Interviewer: The target is a DUF2845 domain-containing protein from Acinetobacter: MKKLIILALTVISTAVWAGSTTNNFRTNSGDIVSVGQTEESLIEKMGKPRPKHYVLDDGQFYCAATEYVYRVDMQEYTVILCRGKIVKIEWRNA

The starting nanobody, numbered sequentially along its chain, is: QVQLQESGGGLVQAGGSLRLSCAASGFSISGYIVGWYRQAPGKEREFVAAIRTDGRTLYADSVKGRFTISRDNAKNTVYLQMNSLKPEDTAVYYCAAQRELSSRGESYWGQGTQVTVSS

Structure prediction before any mutation:
């Protein structure tokens, strides 16, 4: 007798995917950009593209945010700062 | 249809006060964080103050103790009380509304109101 296992399709509630997060990334020059580093150190390593300013409110942080976007190889990194320090890094394939 | 309209800007002597209003139409501010930003000629736009739906406030260090943000959801309006004004507060002031609990939510922006502080 063959046992038939019927897997019921469950409705999986999905979180809205806003992008992937990381605590650090390596630059093309070999430097490391990490959560907790200063805005000054970020600009020294990566330069200063045009920033975006907004209020970050994500359940963990509530702050006046500065955002910089960088391209490293095939990836795009969004670096988000509060009070002059990196608090979040998001990335996606570009 | 959706609009934010700033008002209350003008010319004032150093040490004086102004009250800015940000009136919303076409949507309710009750679900929104409302912030004030300012931009002086030749400078980047900078954050001034924000108020969350639960009344929690944020202030730029340069305005703490001098500026007070408040909201009146019944009037669909946010206020910025600016006291002890300095010439360096001279800028166009913009209000913006964004959704709560969004990492980079969309913002509605006003057209701006000029504040000029003479020495």
């Amino acid at each position: 007798m063959k046992k038939l296992i019927i897997l019921a399709l469950t409705v999986i509630s999905t979180a809205v995917w806003a992008g992937s997060t990381t605590n650090n990334f390596r630059t093309n020059s070999g430097d490391i950009v990490s959560v907790g580093q200063t805005e000054e150190s970020l600009i020294e390593k990566m330069g200063k593209p045009r920033p975006k300013h907004y209020v970050l409110d994500d359940g963990q942080f509530y702050c006046a945010a500065t955002e910089y976007v960088y391209r490293v190889d095939m990836q795009e990194y969004t670096v988000i700062l509060c009070r002059g320090k990196i608090v979040k890094i998001e990335w996606r394939n570009a | 249809q959706v609009q934010l309209q700033e008002s209350g800007g003008g010319l004032v002597q150093a040490g004086g006060s102004l009250r800015l209003s940000c009136a919303a139409s076409g949507f309710s501010i009750s679900g929104y964080i409302v912030g004030w930003y300012r931009q002086a000629p030749g400078k980047e736009r900078e954050f001034v103050a924000a108020i969350r739906t639960d009344g929690r406030t944020l202030y730029a260090d340069s305005v703490k103790g001098r500026f007070t943000i408040s909201r009146d959801n019944a009037k669909n309006t946010v206020y910025l009380q600016m006291n002890s004004l300095k010439p360096e507060d001279t800028a166009v002031y913009y209000c913006a509304a964004q959704r709560e609990l969004s990492s980079r939510g969309e913002s509605y922006w006003g057209q701006g109101t000029q504040v000029t502080v003479s020495s």

Designer: All structures and binding outcomes here are computer predictions, not measurements.

Interviewer: Is mutating the binder with Leu58Glu and Ser102Arg harmful or helpful?

Designer: Very harmful, by prediction. In the parent sequence, CDR2's Leu58 rests against target Val55, Tyr62 and Cys63, while CDR3's Ser102 shares a backbone hydrogen bond with target Asp57. The variant has no reliable pose. Burying a charge in that hydrophobic patch may be costly, but either mutation could be responsible.

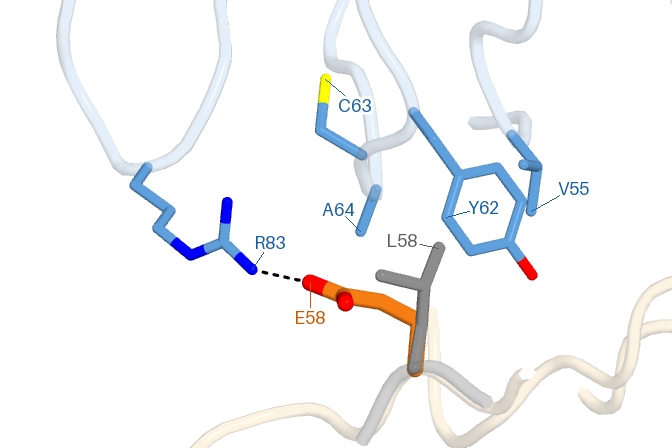
Leu58Glu beside target Val55, Tyr62 and Cys63, with the old side chain gray, the new one orange and the target blue. Each close-up shows one of several predicted models, with close polar atoms joined by dashes; some don't hold up in repeat predictions, and the text doesn't count them.

Interviewer: Comment on whether Arg56Phe with Arg104Lys favours or disfavours binding.

Designer: It is predicted to do neither. Phe56 keeps arginine's packing and backbone hydrogen bond with target Tyr62, and Lys104, still positive, keeps the salt bridges to target Glu67 and Glu90.

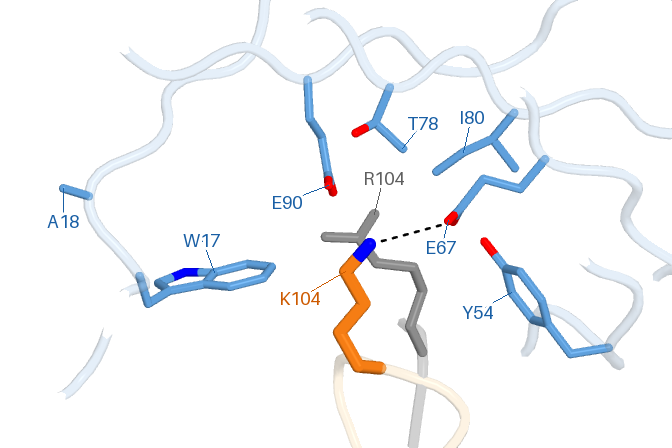
Arg104Lys near target Tyr54, Glu67 and Glu90.

Interviewer: Is binding preserved, improved or reduced following Ile51Met and Leu58Trp?

Designer: Preserved, in the model. Position 51 loses its marginal contact with target Tyr62, and bulky Trp58 only grazes target Tyr62 and Arg83. The binder shifts, and new packing elsewhere, on target His53, Tyr54 and Val55, may compensate.

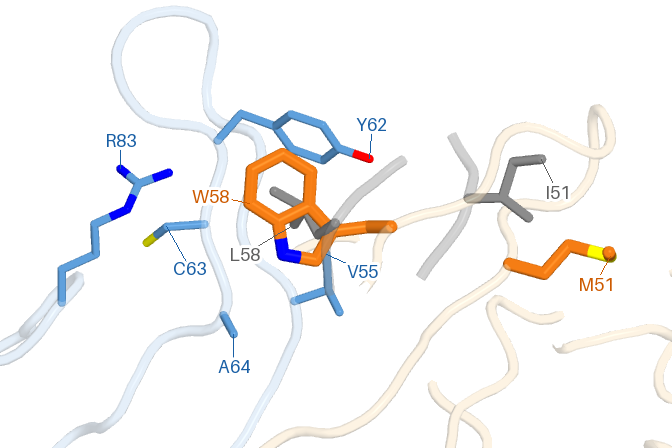
Leu58Trp and Ile51Met with target Val55, Tyr62 and Arg83.

Interviewer: Tell me if Gln98Leu with Arg104Lys compromises binding.

Designer: No, predicted binding is intact. Leu98 still lies against target Val55, though it cannot make glutamine's hydrogen bond to that backbone. Lys104 holds no steady contact this time, suggesting that the salt bridges there are dispensable.

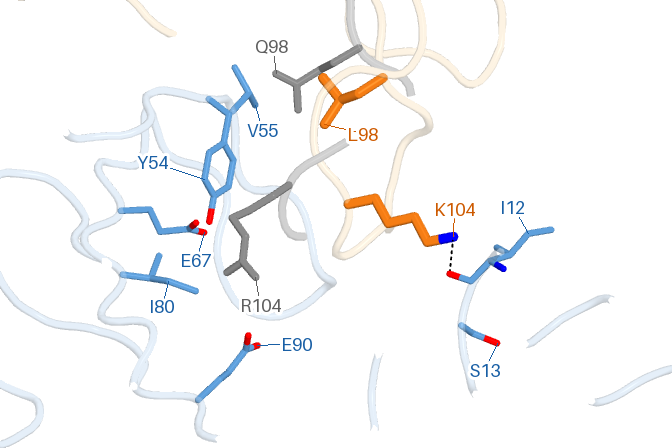
Gln98Leu and Arg104Lys with target Val55, Glu67 and Glu90.

Interviewer: For Leu101Phe with Arg104Ala, indicate the direction of any change in binding.

Designer: No directional change is predicted. Phe101 trades a backbone hydrogen bond to target Asp57 for packing against it. Ala104 cannot form salt bridges, which again appears to cost little.

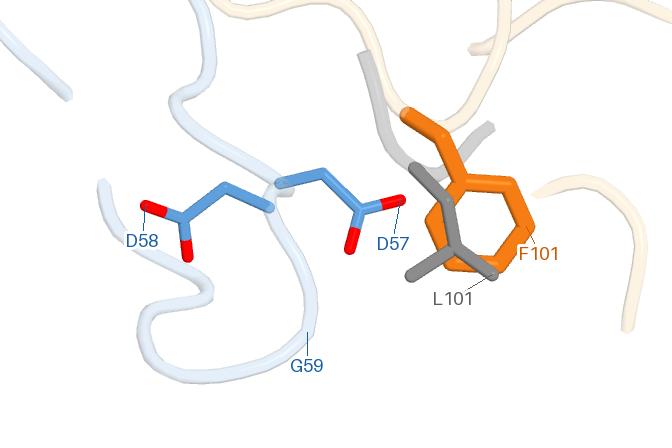
Leu101Phe near target Asp57, Asp58 and Gly59.

Interviewer: Does Arg56Met with Leu58Phe retain, exceed or fall short of the parent sequence's binding?

Designer: It falls short in the prediction. Met56 stays against target Tyr62 but loses the backbone hydrogen bond, and Phe58 exchanges target Val55 for Ala64. The loop may sit less well, though I cannot separate the two mutations.

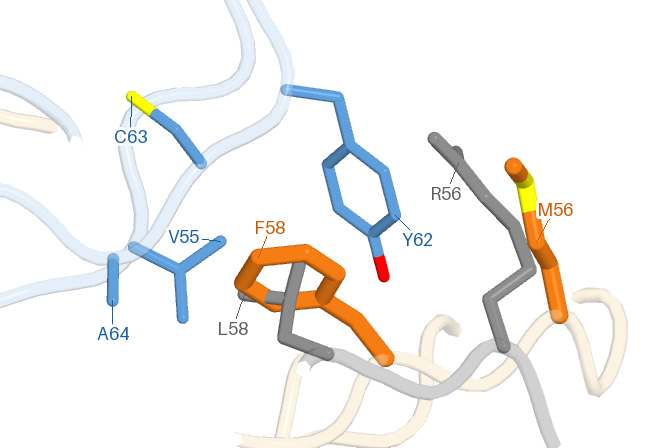
Leu58Phe and Arg56Met with target Val55, Tyr62, Cys63 and Ala64.

Interviewer: Is Arg56Leu with Leu101Val harmful or helpful?

Designer: Helpful, the model suggests, and this becomes the parent sequence. Leu56 keeps both the packing and the backbone hydrogen bond with target Tyr62, while binder residues 101 and 102 lose their backbone bonds to target Asp57. These contacts don't explain the gain.

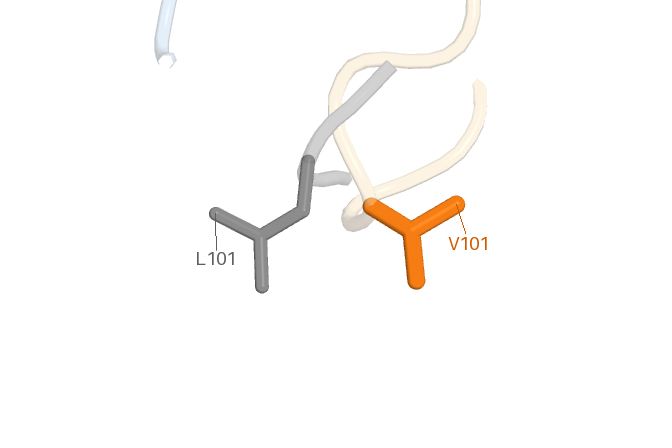
Leu101Val, with the old binder laid onto the new pose and no target residue close enough to draw.

Interviewer: Does Arg52Tyr with Leu58Ser favour or disfavour binding?

Designer: It strongly disfavours predicted binding, and no dependable pose emerges. The binder's Arg52 normally forms a salt bridge with target Asp57 and leans on target Tyr62. Tyrosine lacks that charge, and small, polar serine probably cannot replace Leu58's packing on target Tyr62 and Cys63.

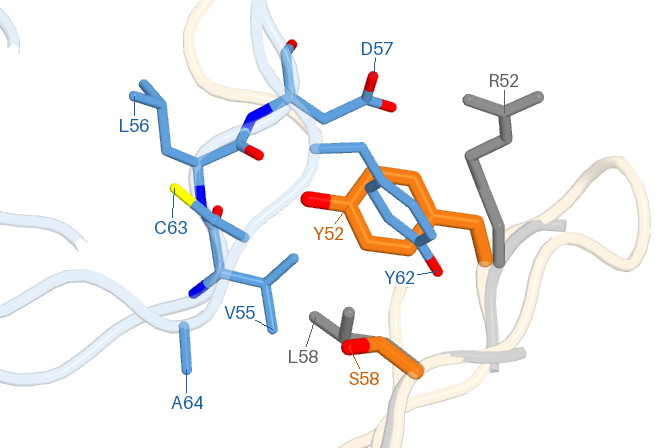
Arg52Tyr and Leu58Ser laid onto the earlier pose, near target Asp57, Tyr62 and Cys63.

Interviewer: Is binding preserved, improved or reduced following Arg52Leu and Leu58Met?

Designer: Greatly reduced, as modelled. Both new side chains contact target Tyr62, but the salt bridge to target Asp57 is gone. The pose moves, also breaking binder Leu56's backbone bond to target Tyr62 and binder Asp61's salt bridge to target Arg83. Hydrophobic contact alone seems insufficient.

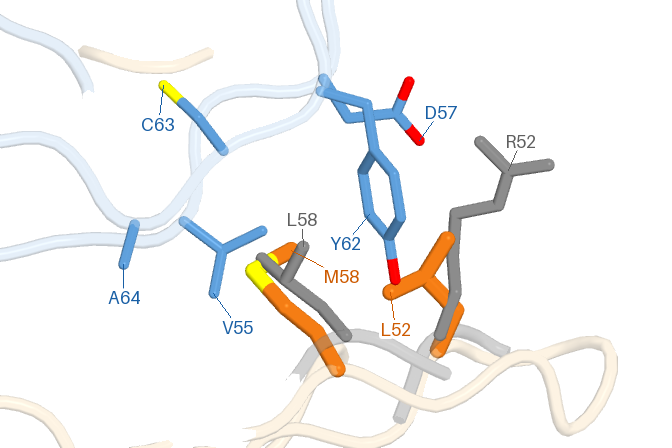
Arg52Leu and Leu58Met with target Asp57, Tyr62, Cys63 and Ala64.

Interviewer: Tell me if Thr57Met with Leu58Val compromises binding.

Designer: Yes, predicted binding is badly compromised. Binder position 57 only brushes target Tyr62 before and after, while the shorter Val58 keeps that tyrosine but loses target Cys63. Lost reach may matter, as may an effect of threonine on the loop's shape.

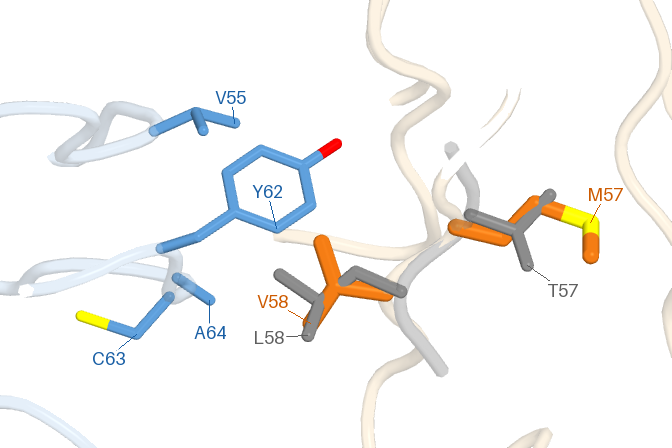
Leu58Val and Thr57Met near target Tyr62 and Cys63.

Interviewer: For Thr57Leu with Arg104Asp, which way does binding move, if at all?

Designer: Sharply downward, by prediction, with a shifted pose. Leu57 still hardly meets target Tyr62. Asp104 loses the salt bridge to target Glu90 and just skims target Lys52. Since alanine is tolerated at 104, I suspect repulsion from the target's glutamates, the loss of binder Thr57, or both.

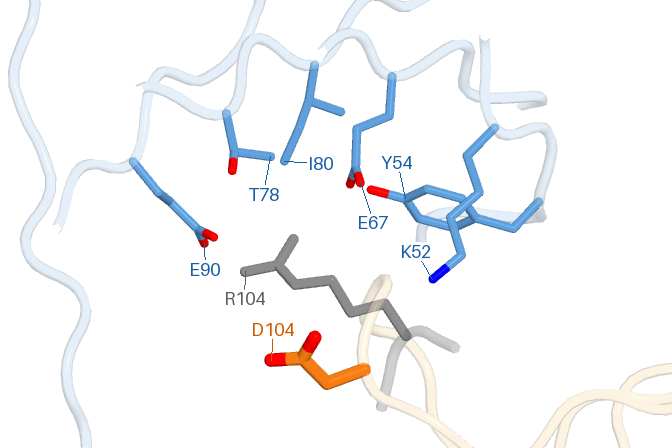
Arg104Asp with target Lys52, Glu67 and Glu90.

Interviewer: Determine whether Ile51Leu with Arg52His retains, exceeds or falls short of the parent sequence's binding.

Designer: It is predicted to fall far short, with no trustworthy pose. Ile51 has little contact to lose, so the likelier cause is histidine, which is shorter than arginine, mostly neutral and a poor partner for target Asp57.

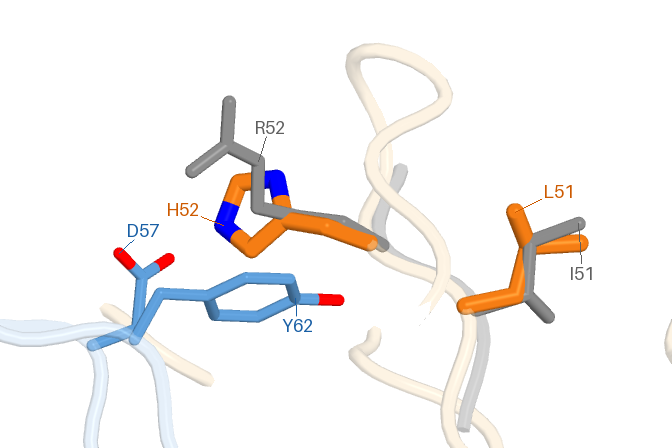
Arg52His and Ile51Leu laid onto the earlier pose, beside target Asp57 and Tyr62.

Interviewer: Is Gly105Val with Ser107Gln harmful or helpful?

Designer: Helpful, according to the prediction, and both join the parent sequence. Gly105 only grazes target Lys52, and Ser107 has no stable contact. Now Val105 sits against target Tyr54, and the longer Gln107 hydrogen-bonds to the backbone of target His53. Either or both may anchor CDR3 along this strand.

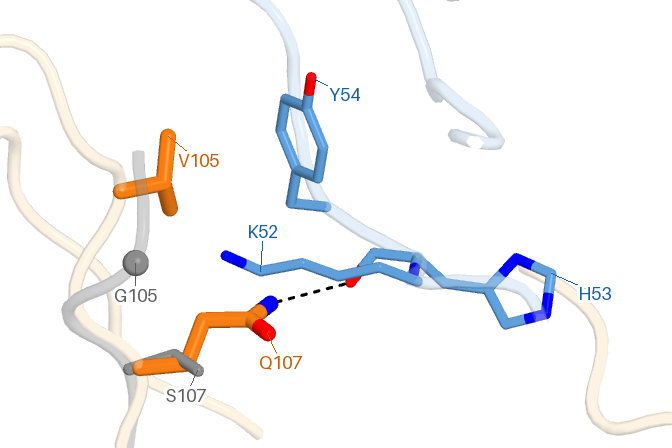
Gly105Val and Ser107Gln near target Lys52, His53 and Tyr54, with the old binder laid onto the new pose.

Interviewer: Comment on whether Arg52His with Gln98Trp favours or disfavours binding.

Designer: It heavily disfavours computed binding, leaving the pose uncertain. The binder gives up the arginine that holds target Asp57 and Tyr62, and tryptophan may be too large where Gln98 meets target Val55.

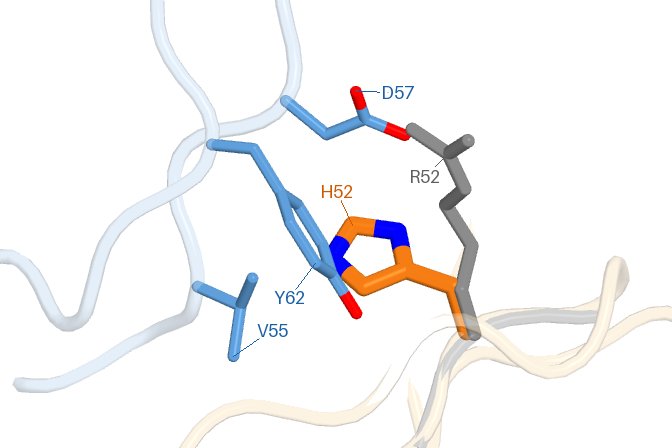
Arg52His laid onto the earlier pose, with target Val55, Asp57 and Tyr62.

Interviewer: Is binding preserved, improved or reduced following Leu56Lys and Val105Ile?

Designer: Preserved, in the model. Lys56 keeps the backbone bond and packing with target Tyr62, probably using its long aliphatic stem for the latter. Ile105, branched and hydrophobic like valine, still meets target Tyr54.

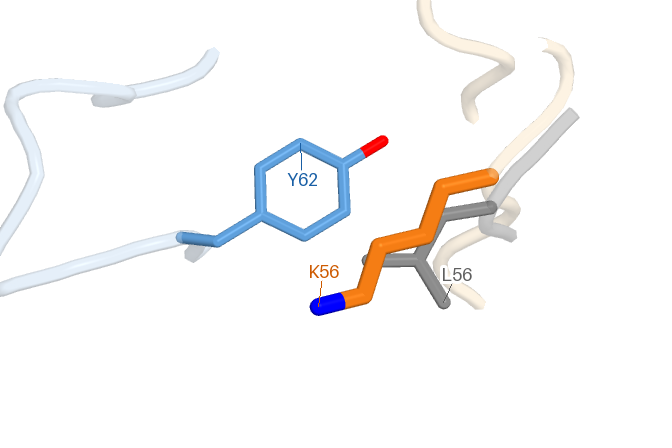
Leu56Lys beside target Tyr62.

Interviewer: Tell me if Gly55Asn with Leu56Lys compromises binding.

Designer: No, binding is expected to hold, and the parent sequence stays. Binder position 55 makes no lasting contact either way, and Lys56 again reproduces leucine's contacts with target Tyr62.

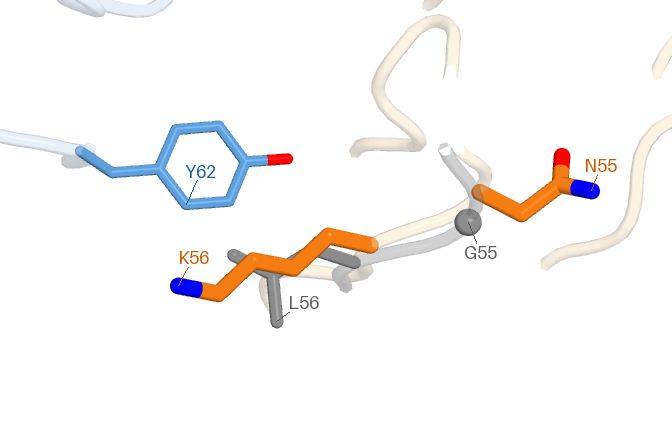
Leu56Lys and Gly55Asn with target Tyr62.

Interviewer: For Ile33Asn with Gln98Ile, indicate the direction of any change in binding.

Designer: Steeply downward, as computed, with no reliable pose. CDR1's Ile33 normally rests on target Val55 and Asp57, and Gln98 hydrogen-bonds to that valine's backbone. Leucine at 98 also lacks this bond yet is tolerated, so I suspect polar Asn33 or isoleucine's different branching.

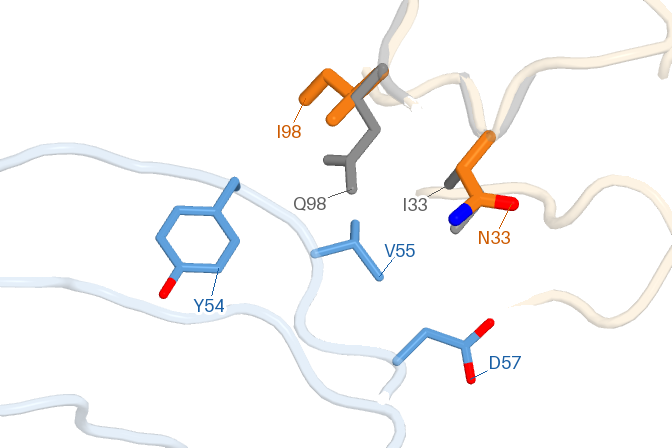
Ile33Asn and Gln98Ile laid onto the earlier pose, near target Tyr54, Val55 and Asp57.

Interviewer: Which design ranks best overall?

Designer: The one carrying Arg56Leu, Leu101Val, Gly105Val and Ser107Gln, which has a confidently modelled interface and is predicted to bind far better than the start: QVQLQESGGGLVQAGGSLRLSCAASGFSISGYIVGWYRQAPGKEREFVAAIRTDGLTLYADSVKGRFTISRDNAKNTVYLQMNSLKPEDTAVYYCAAQREVSSRVEQYWGQGTQVTVSS

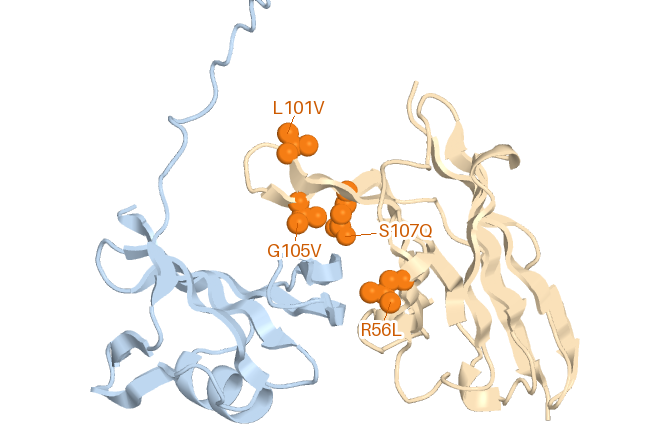
The final complex, with the target pale blue, the binder pale orange and the side chains that differ from the start as orange spheres.

Interviewer: What does this target want from a binder?

Designer: The predictions favour arginine at binder position 52, pairing with target Asp57, and leucine at 58, against target Tyr62 and Cys63. Along the target strand from His53 to Val55, they favour hydrophobic Ile33, glutamine or leucine at 98, valine or isoleucine at 105, and glutamine at 107 to reach the backbone. Framework Tyr37, Glu44 and Phe47 add contacts with target His53, Lys48 and Ala64, respectively. Binder position 56 accepts varied side chains, apparently provided its backbone bond to target Tyr62 survives.

Every round pairs two mutations, so individual roles are inferred. Still, the predictions argue against replacing binder Arg52 or Thr57, putting small or polar residues at 58, making 33 polar, or placing an acid at 104 near the target's glutamates.